Researcher: The target is the bacterial tRNA threonylcarbamoyladenosine biosynthesis protein TsaE: MLPTIAEQTLADQQATEHLAASLARIARRGDIFALEGDLGSGKTVFARAFIRARGCVDEDVPSPTFTLLQVYEPSLPDACPIYHFDLYRLDAPDDAWELDIEDAFASAICLIEWPDRLGPLLPAHALSVRLRPGTAAEQRRIQLAGTTAWRQRLQETGLA

The starting binder is a nanobody, numbered sequentially along its chain: QVQLVESGGSLVQPGGSLRLSCAASGRTRITLQMGWFRQAPGKEREFVAAIILSRGRTNYADSAKGRFTLSRDNTKNTVYLQMNSLKPDDTAVYYCAAFRAIGRRYSPGSVNYWGQGTQVTVSS

Structure prediction before any mutation:
Amino acid sequence: MLPTIAEQTLADQQATEHLAASLARIARRGDIFALEGDLGSGKTVFARAFIRARGCVDEDVPSPTFTLLQVYEPSLPDACPIYHFDLYRLDAPDDAWELDIEDAFASAICLIEWPDRLGPLLPAHALSVRLRPGTAAEQRRIQLAGTTAWRQRLQETGLA
Amino acid sequence: QVQLVESGGSLVQPGGSLRLSCAASGRTRITLQMGWFRQAPGKEREFVAAIILSRGRTNYADSAKGRFTLSRDNTKNTVYLQMNSLKPDDTAVYYCAAFRAIGRRYSPGSVNYWGQGTQVTVSS
């Protein structure tokens, strides 16, 4: 279990999007963001705001039914791509190998919804981003947990 | 911006064989899958086969299983559809498709880039 680095209350969707954008600005190739929480907790809102903040805006992408993996490319051709996994419908952890996770984890920024579906395949260096409902309908509670390296990066950038 | 160029469509007798090719160019590094759809006159475009380019795993529509084989040559950014035991019902325009996603189902809405199509006609 990774140690908690930070907890905070997010007043509304805009606050969730702002935090996601802040994390996107400090993200580097090889980073993995493990997005945890129940349906409706804001994981997808977080992921989309993160992707937008990396410069992957105005993507006219069809919405395939039951998507497990979608790749986003920032506007610059050589920029680090973002791999967005939504593993809710992953049948078994071993099916994750069909999603090219070795190359993704080595060469891209990864956003992983439902990361527990990977079991032991989830890298130990992932930043855990856990979203829970707050007391108000639009409010969310967020917990960041990770390695000492993540704690240091978040402290250096004012996010912890 | 991925460009897809099909070739190999032809007129063939029932029971015959054809091999379709599709070459990709442009920003191909983010293409996760390539494959084929087909559209018969008066019908909706339907899935035929797809291959995950990095792993080589294939998925086939029921109508293609056992008769069609999809393969890839990553050094040429090309996929091939070998079609055997062709039937008149296989007559269609065959479209190459490229995907920036992997999911559990294949529909035309899941395709990011289309080729121009190549006509396959199976007739006596």
């Amino acid at each position: 279990m990774l140690p908690t680095i930070a907890e905070q209350t997010l007043a509304d969707q805009q606050a969730t999007e702002h935090l996601a954008a802040s994390l996107a600005r400090i993200a580097r190739r090889g980073d993995i963001f493990a997005l945890e929480g129940d349906l409706g907790s804001g994981k997808t809102v977080f992921a989309r705001a993160f992707i937008r903040a990396r410069g992957c805006v105005d993507e006219d992408v069809p919405s395939p039914t039951f998507t497990l993996l979608q790749v986003y490319e920032p506007s610059l051709p050589d920029a680090c791509p973002i791999y967005h996994f939504d593993l809710y419908r992953l049948d078994a952890p071993d099916d994750a190998w069909e999603l090219d996770i070795e190359d993704a984890f080595a060469s891209a920024i990864c956003l992983i919804e439902w990361p527990d579906r990977l079991g032991p395949l989830l890298p130990a260096h992932a930043l855990s981003v856990r979203l829970r409902p707050g007391t108000a309908a639009e409010q969310r509670r967020i917990q960041l947990a990770g390695t000492t390296a993540w704690r240091q990066r978040l402290q250096e950038t004012g996010l912890a | 911006q991925v460009q897809l160029v099909e070739s190999g469509g032809s007129l063939v007798q029932p029971g015959g064989s054809l091999r379709l090719s599709c070459a990709a160019s442009g920003r191909t590094r983010i293409t996760l899958q390539m494959g084929w759809f087909r559209q018969a006159p008066g019908k909706e475009r339907e899935f035929v086969a797809a291959i995950i380019l990095s792993r080589g795993r294939t998925n086939y529509a029921d109508s293609a299983k056992g008769r069609f084989t999809l393969s890839r040559d990553n050094t040429k950014n090309t996929v091939y559809l070998q079609m055997n035991s062709l039937k008149p019902d296989d007559t269609a325009v065959y479209y190459c498709a490229a995907f920036r996603a992997i999911g559990r189902r294949y529909s035309p809405g899941s395709v990011n880039y289309w080729g121009q199509g190549t006509q396959v006609t199976v007739s006596s």

Where does it sit?

Modeller: All structures and binding effects here are computed predictions, not measurements. The binder's CDR3 runs along the target strand from L68 to V71, pairing backbone to backbone, and reaches the target's loop residue F66. CDR1 lies over target L69, V71 and E73. CDR2 meets an acidic stretch around target W97, E98 and D100.

Researcher: With that design as the reference, is I102N likely to strengthen binding?

Modeller: No, it probably weakens it greatly. Binder I102, in CDR3, makes backbone hydrogen bonds with target L68 and L69, while its side chain rests against target L69 and L99. The asparagine variant has no reliable predicted placement, so its contacts can't be described. A polar amide is presumably a poor partner for two leucines. The reference is unchanged.

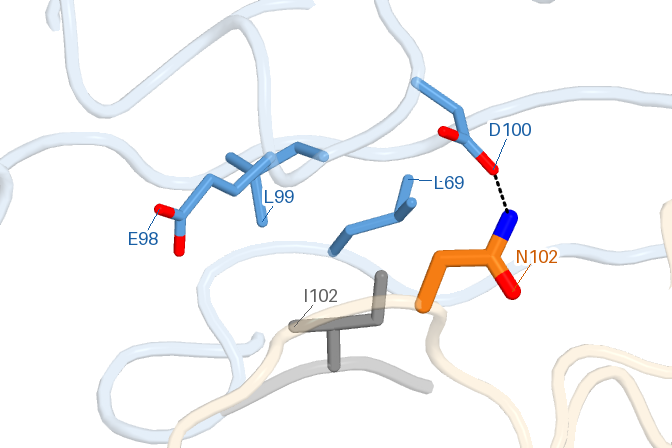
I102N near target L69, E98, L99 and D100, with the old side chain gray, the new one orange and target residues blue. Here and below, any dashes link polar atoms that lie close in one sampled model; the description keeps to bonds found in a majority of the models.

Researcher: Tell me whether I30Y raises, lowers or preserves binding.

Modeller: It is predicted to raise it. In CDR1, isoleucine lies against target V71 and E73. Tyrosine keeps both and also reaches target P74 and P81. Aromatic rings sit well against prolines, and the wider contact seems to outweigh the loss of binder R29's salt bridge to target E73 and its hydrogen bond to the target A79 backbone. This variant becomes the reference.

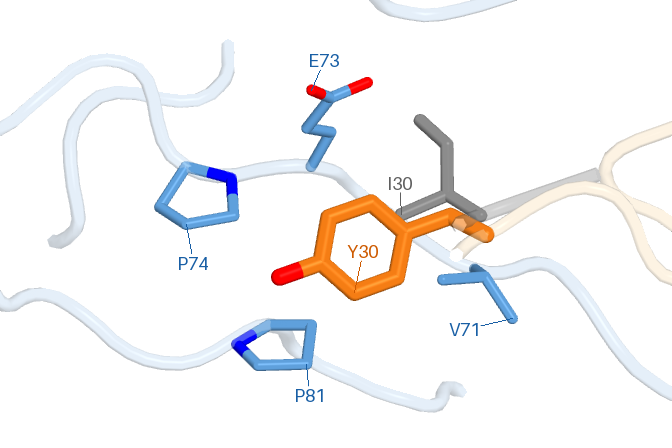
I30Y with target V71, E73, P74 and P81.

Researcher: Any binding benefit from S54H+R57N+A101L?

Modeller: None, it's a large predicted liability. In CDR2, H54 merely leans on target D100, where serine makes a hydrogen bond, and N57 hardly reaches target E98, which arginine lies against. In CDR3, L101 contacts target Q70 as alanine does. The whole binder shifts, separating its Y30 from target P74 and its R104 from the F66 side chain. No single mutation can be blamed, and none is kept.

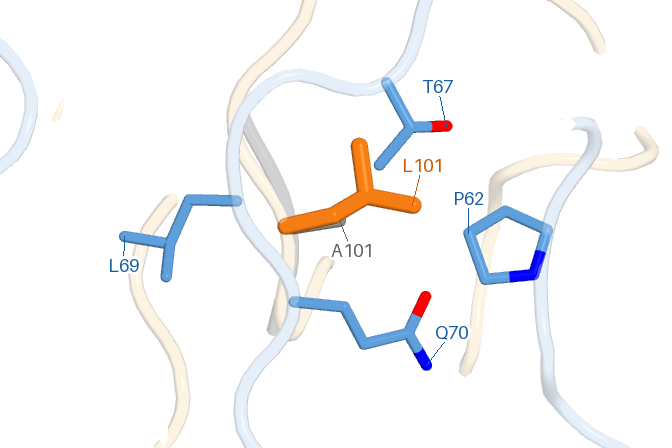
A101L with target P62, T67, L69 and Q70.

Researcher: Suppose R55K is introduced. What happens to binding?

Modeller: Predicted binding decreases. In the reference, this CDR2 arginine lies against target W97 and E98 and forms a salt bridge with E102. Lysine keeps only the salt bridge. Since the charge is unchanged, the likely loss is the surface contact offered by arginine's broad, flat end. R55 stays.

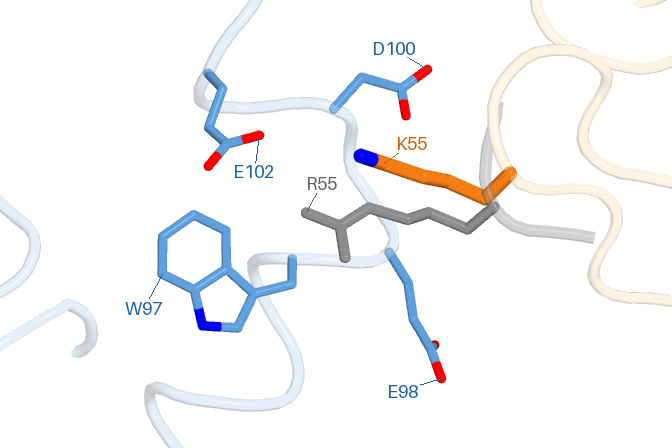
R55K with target W97, E98, D100 and E102.

Researcher: Is R100K+G103S+R104L expected to increase affinity?

Modeller: Yes, an increase is expected. All three are in CDR3. K100 retains the backbone pairing with target V71 and adds salt bridges to E59 and E73 and a backbone hydrogen bond to Q70. S103 hydrogen-bonds to target T67, which glycine only grazes. L104 gives up arginine's salt bridge to target D91, its hydrogen bond to the R89 backbone and its side-chain contact with F66. It keeps the F66 backbone pairing and nestles against L68 and R89. The credit can't be divided, and all three enter the reference.

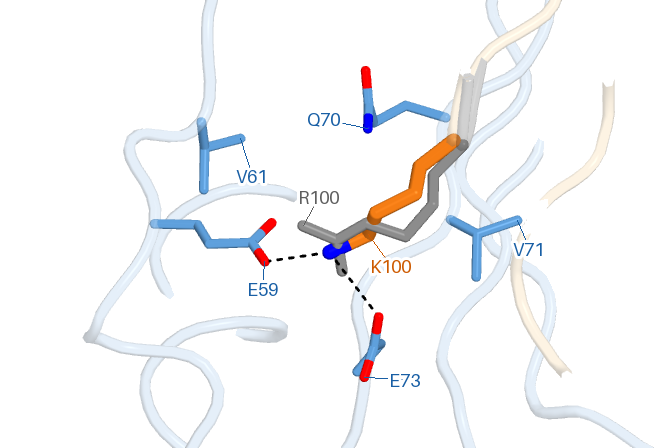
R100K with target E59, V61, Q70, V71 and E73.

Researcher: What does G109S+S110D do to the strength of the complex?

Modeller: Nothing notable in the predictions. Neither CDR3 position holds a lasting contact with the target, before or after, so the new hydroxyl and negative charge appear to have no partner. The pair is not carried forward.

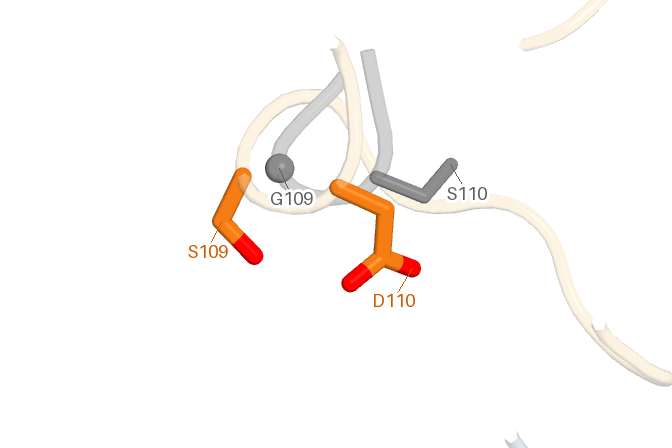
G109S+S110D, with no target residue near enough to draw.

Researcher: Is Y30Q likely to strengthen binding?

Modeller: No, it probably weakens it a great deal. Binder Y30 spans target V71, E73, P74 and P81, whereas glutamine touches only V71. A flexible polar side chain apparently can't cover this largely nonpolar patch as the ring does. Tyrosine stays.

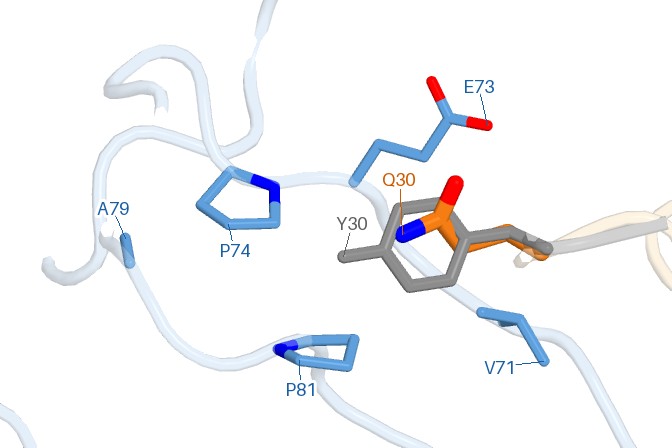
Y30Q with target V71, E73, P74, A79 and P81.

Researcher: Does R57K raise, lower or preserve binding?

Modeller: It is predicted to preserve it. Both residues lie against target E98, so either long, positive side chain seems adequate at this CDR2 position. The reference keeps R57.

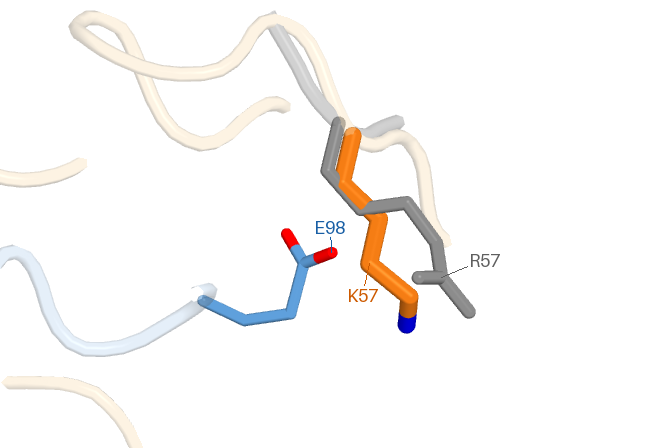
R57K beside target E98.

Researcher: Any binding benefit from F99I?

Modeller: No predicted benefit, and no harm. Binder position 99, early in CDR3, has no persistent target contact with either hydrophobic residue. The reference stands.

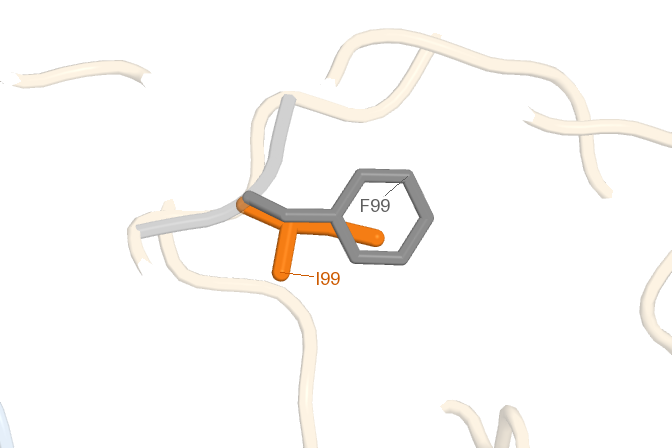
F99I, with no target residue within drawing range.

Researcher: What happens to binding if S110D goes in alone?

Modeller: Predicted binding stays put, as it does alongside G109S. Neither serine nor aspartate at this binder position engages the target consistently, so the mutation is left out.

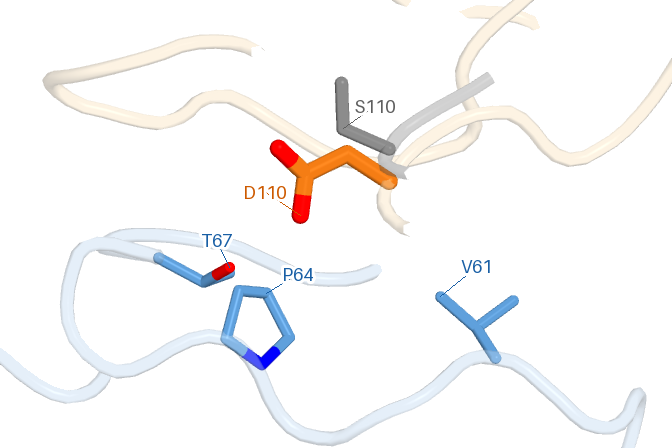
S110D with target V61, P64 and T67.

Researcher: Is R55Y expected to increase affinity?

Modeller: No, essentially no change is expected. In the current reference, binder R55 contacts target E98 and forms a salt bridge with E102. Tyrosine loses that bridge but lies against both W97 and E98. Taken with the lysine variant, this suggests that a flat group covering the surface matters more here than charge alone. R55 remains.

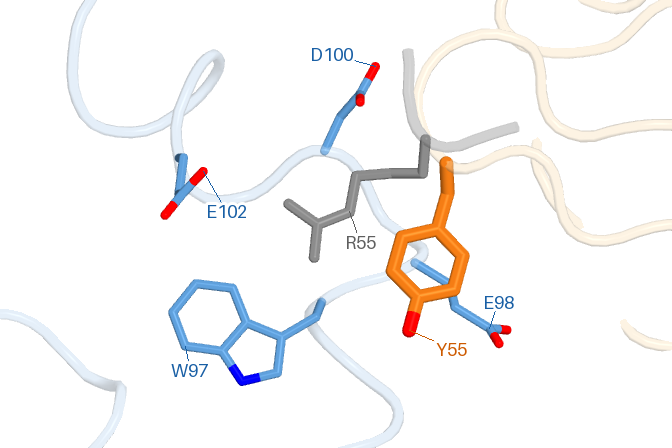
R55Y with target W97, E98, D100 and E102.

Researcher: What does Y30W+L104F do to the strength of the complex?

Modeller: It weakens the modelled complex. W30 keeps target V71, E73 and P81 but misses P74. F104 still touches target L68, but loses R89 and the backbone pairing with F66. Binder R55's salt bridge to target E102 and binder S103's hydrogen bond to target T67 also disappear. The bulkier side chains may disturb how the loops sit, though their effects can't be separated. Neither is kept.

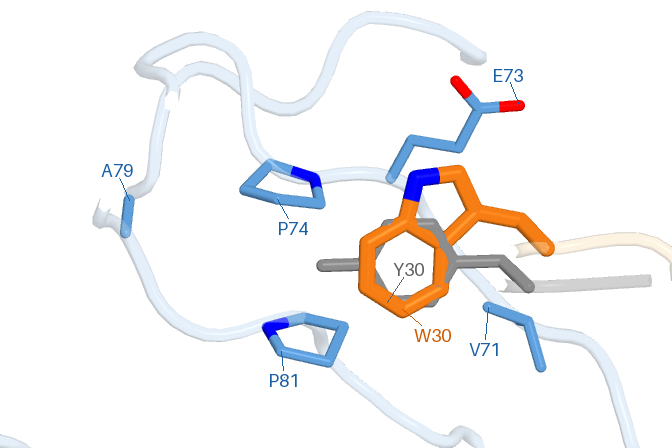
Y30W with target V71, E73, P74, A79 and P81.

Researcher: Is I102L+R105S likely to strengthen binding?

Modeller: No, it probably weakens it. L102 reproduces isoleucine's backbone pairing and its contacts with target L69 and L99. Binder R105 lies against target F66, which the short serine scarcely reaches. That makes R105S the more obvious suspect, but leucine's different shape could also contribute. The reference keeps I102 and R105.

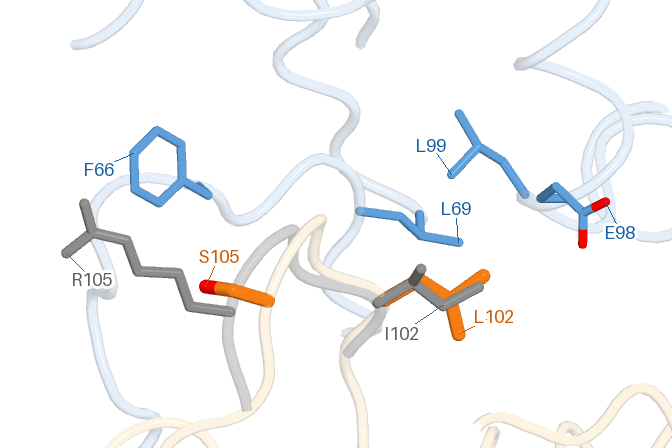
I102L+R105S with target F66, L69, E98 and L99.

Researcher: Tell me whether Q33T+F99I raises, lowers or preserves binding.

Modeller: It is predicted to raise it. Neither binder position 33 in CDR1 nor 99 in CDR3 makes a sustained target contact, before or after, so the contacts don't explain the gain. F99I alone is neutral against the same reference, which points to Q33T or the combination, perhaps acting through loop shape. Both join the reference.

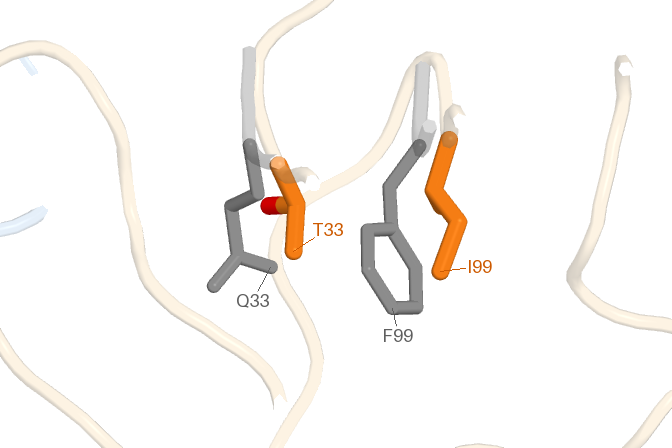
Q33T+F99I, with no target residue close enough to show.

Researcher: Any binding benefit from Y30K+S54A?

Modeller: None, it's a predicted liability. K30 touches target V71, E73 and P81, just as tyrosine does in this reference, although a thin chain may cover them less well. A54 stays against target D100 but has no hydroxyl for the hydrogen bond. Binder R27 also loses its salt bridge to target E73. Either mutation could be responsible, and both are dropped.

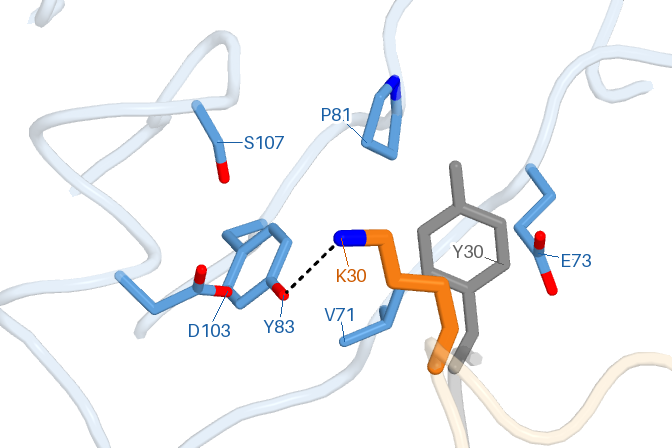
Y30K with target V71, E73, P81, Y83, D103 and S107.

Researcher: Which design is best overall?

Modeller: The one carrying I30Y+Q33T+F99I+R100K+G103S+R104L. Its interface is confidently modelled, and its predicted binding is far better than the starting design's. Its sequence is: QVQLVESGGSLVQPGGSLRLSCAASGRTRYTLTMGWFRQAPGKEREFVAAIILSRGRTNYADSAKGRFTLSRDNTKNTVYLQMNSLKPDDTAVYYCAAIKAISLRYSPGSVNYWGQGTQVTVSS

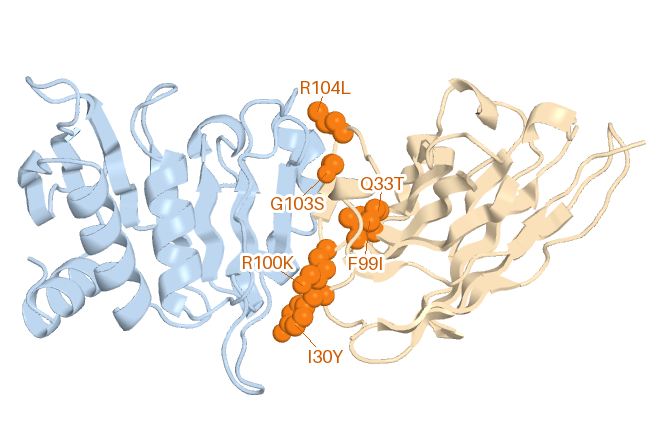
The final complex, with the target pale blue, the binder pale orange and side chains that differ from the start as orange spheres.

Researcher: What does this target want from a binder?

Modeller: The predictions favor a CDR3 paired with the target backbone from F66 to V71, with hydrophobic I102 against target L69 and L99. Around it they favor, as a set, K100 near target E73, S103 bonding to T67 and L104 against L68 and R89, plus a long R105 reaching F66.

In CDR1, they favor tyrosine at 30 over target V71, E73 and P81. In CDR2, they favor arginine or tyrosine at 55 near target W97 and E98, arginine or lysine at 57, and probably S54's hydroxyl for target D100. Away from the contacts, they favor T33 together with I99, while the changes at 109 and 110 make little difference.

They disfavor asparagine at binder 102, glutamine at 30, lysine at 55, and enlarging 30 and 104 together. Binder R29 also ends up near the target's own R29, a like-charge pairing that no variant tests.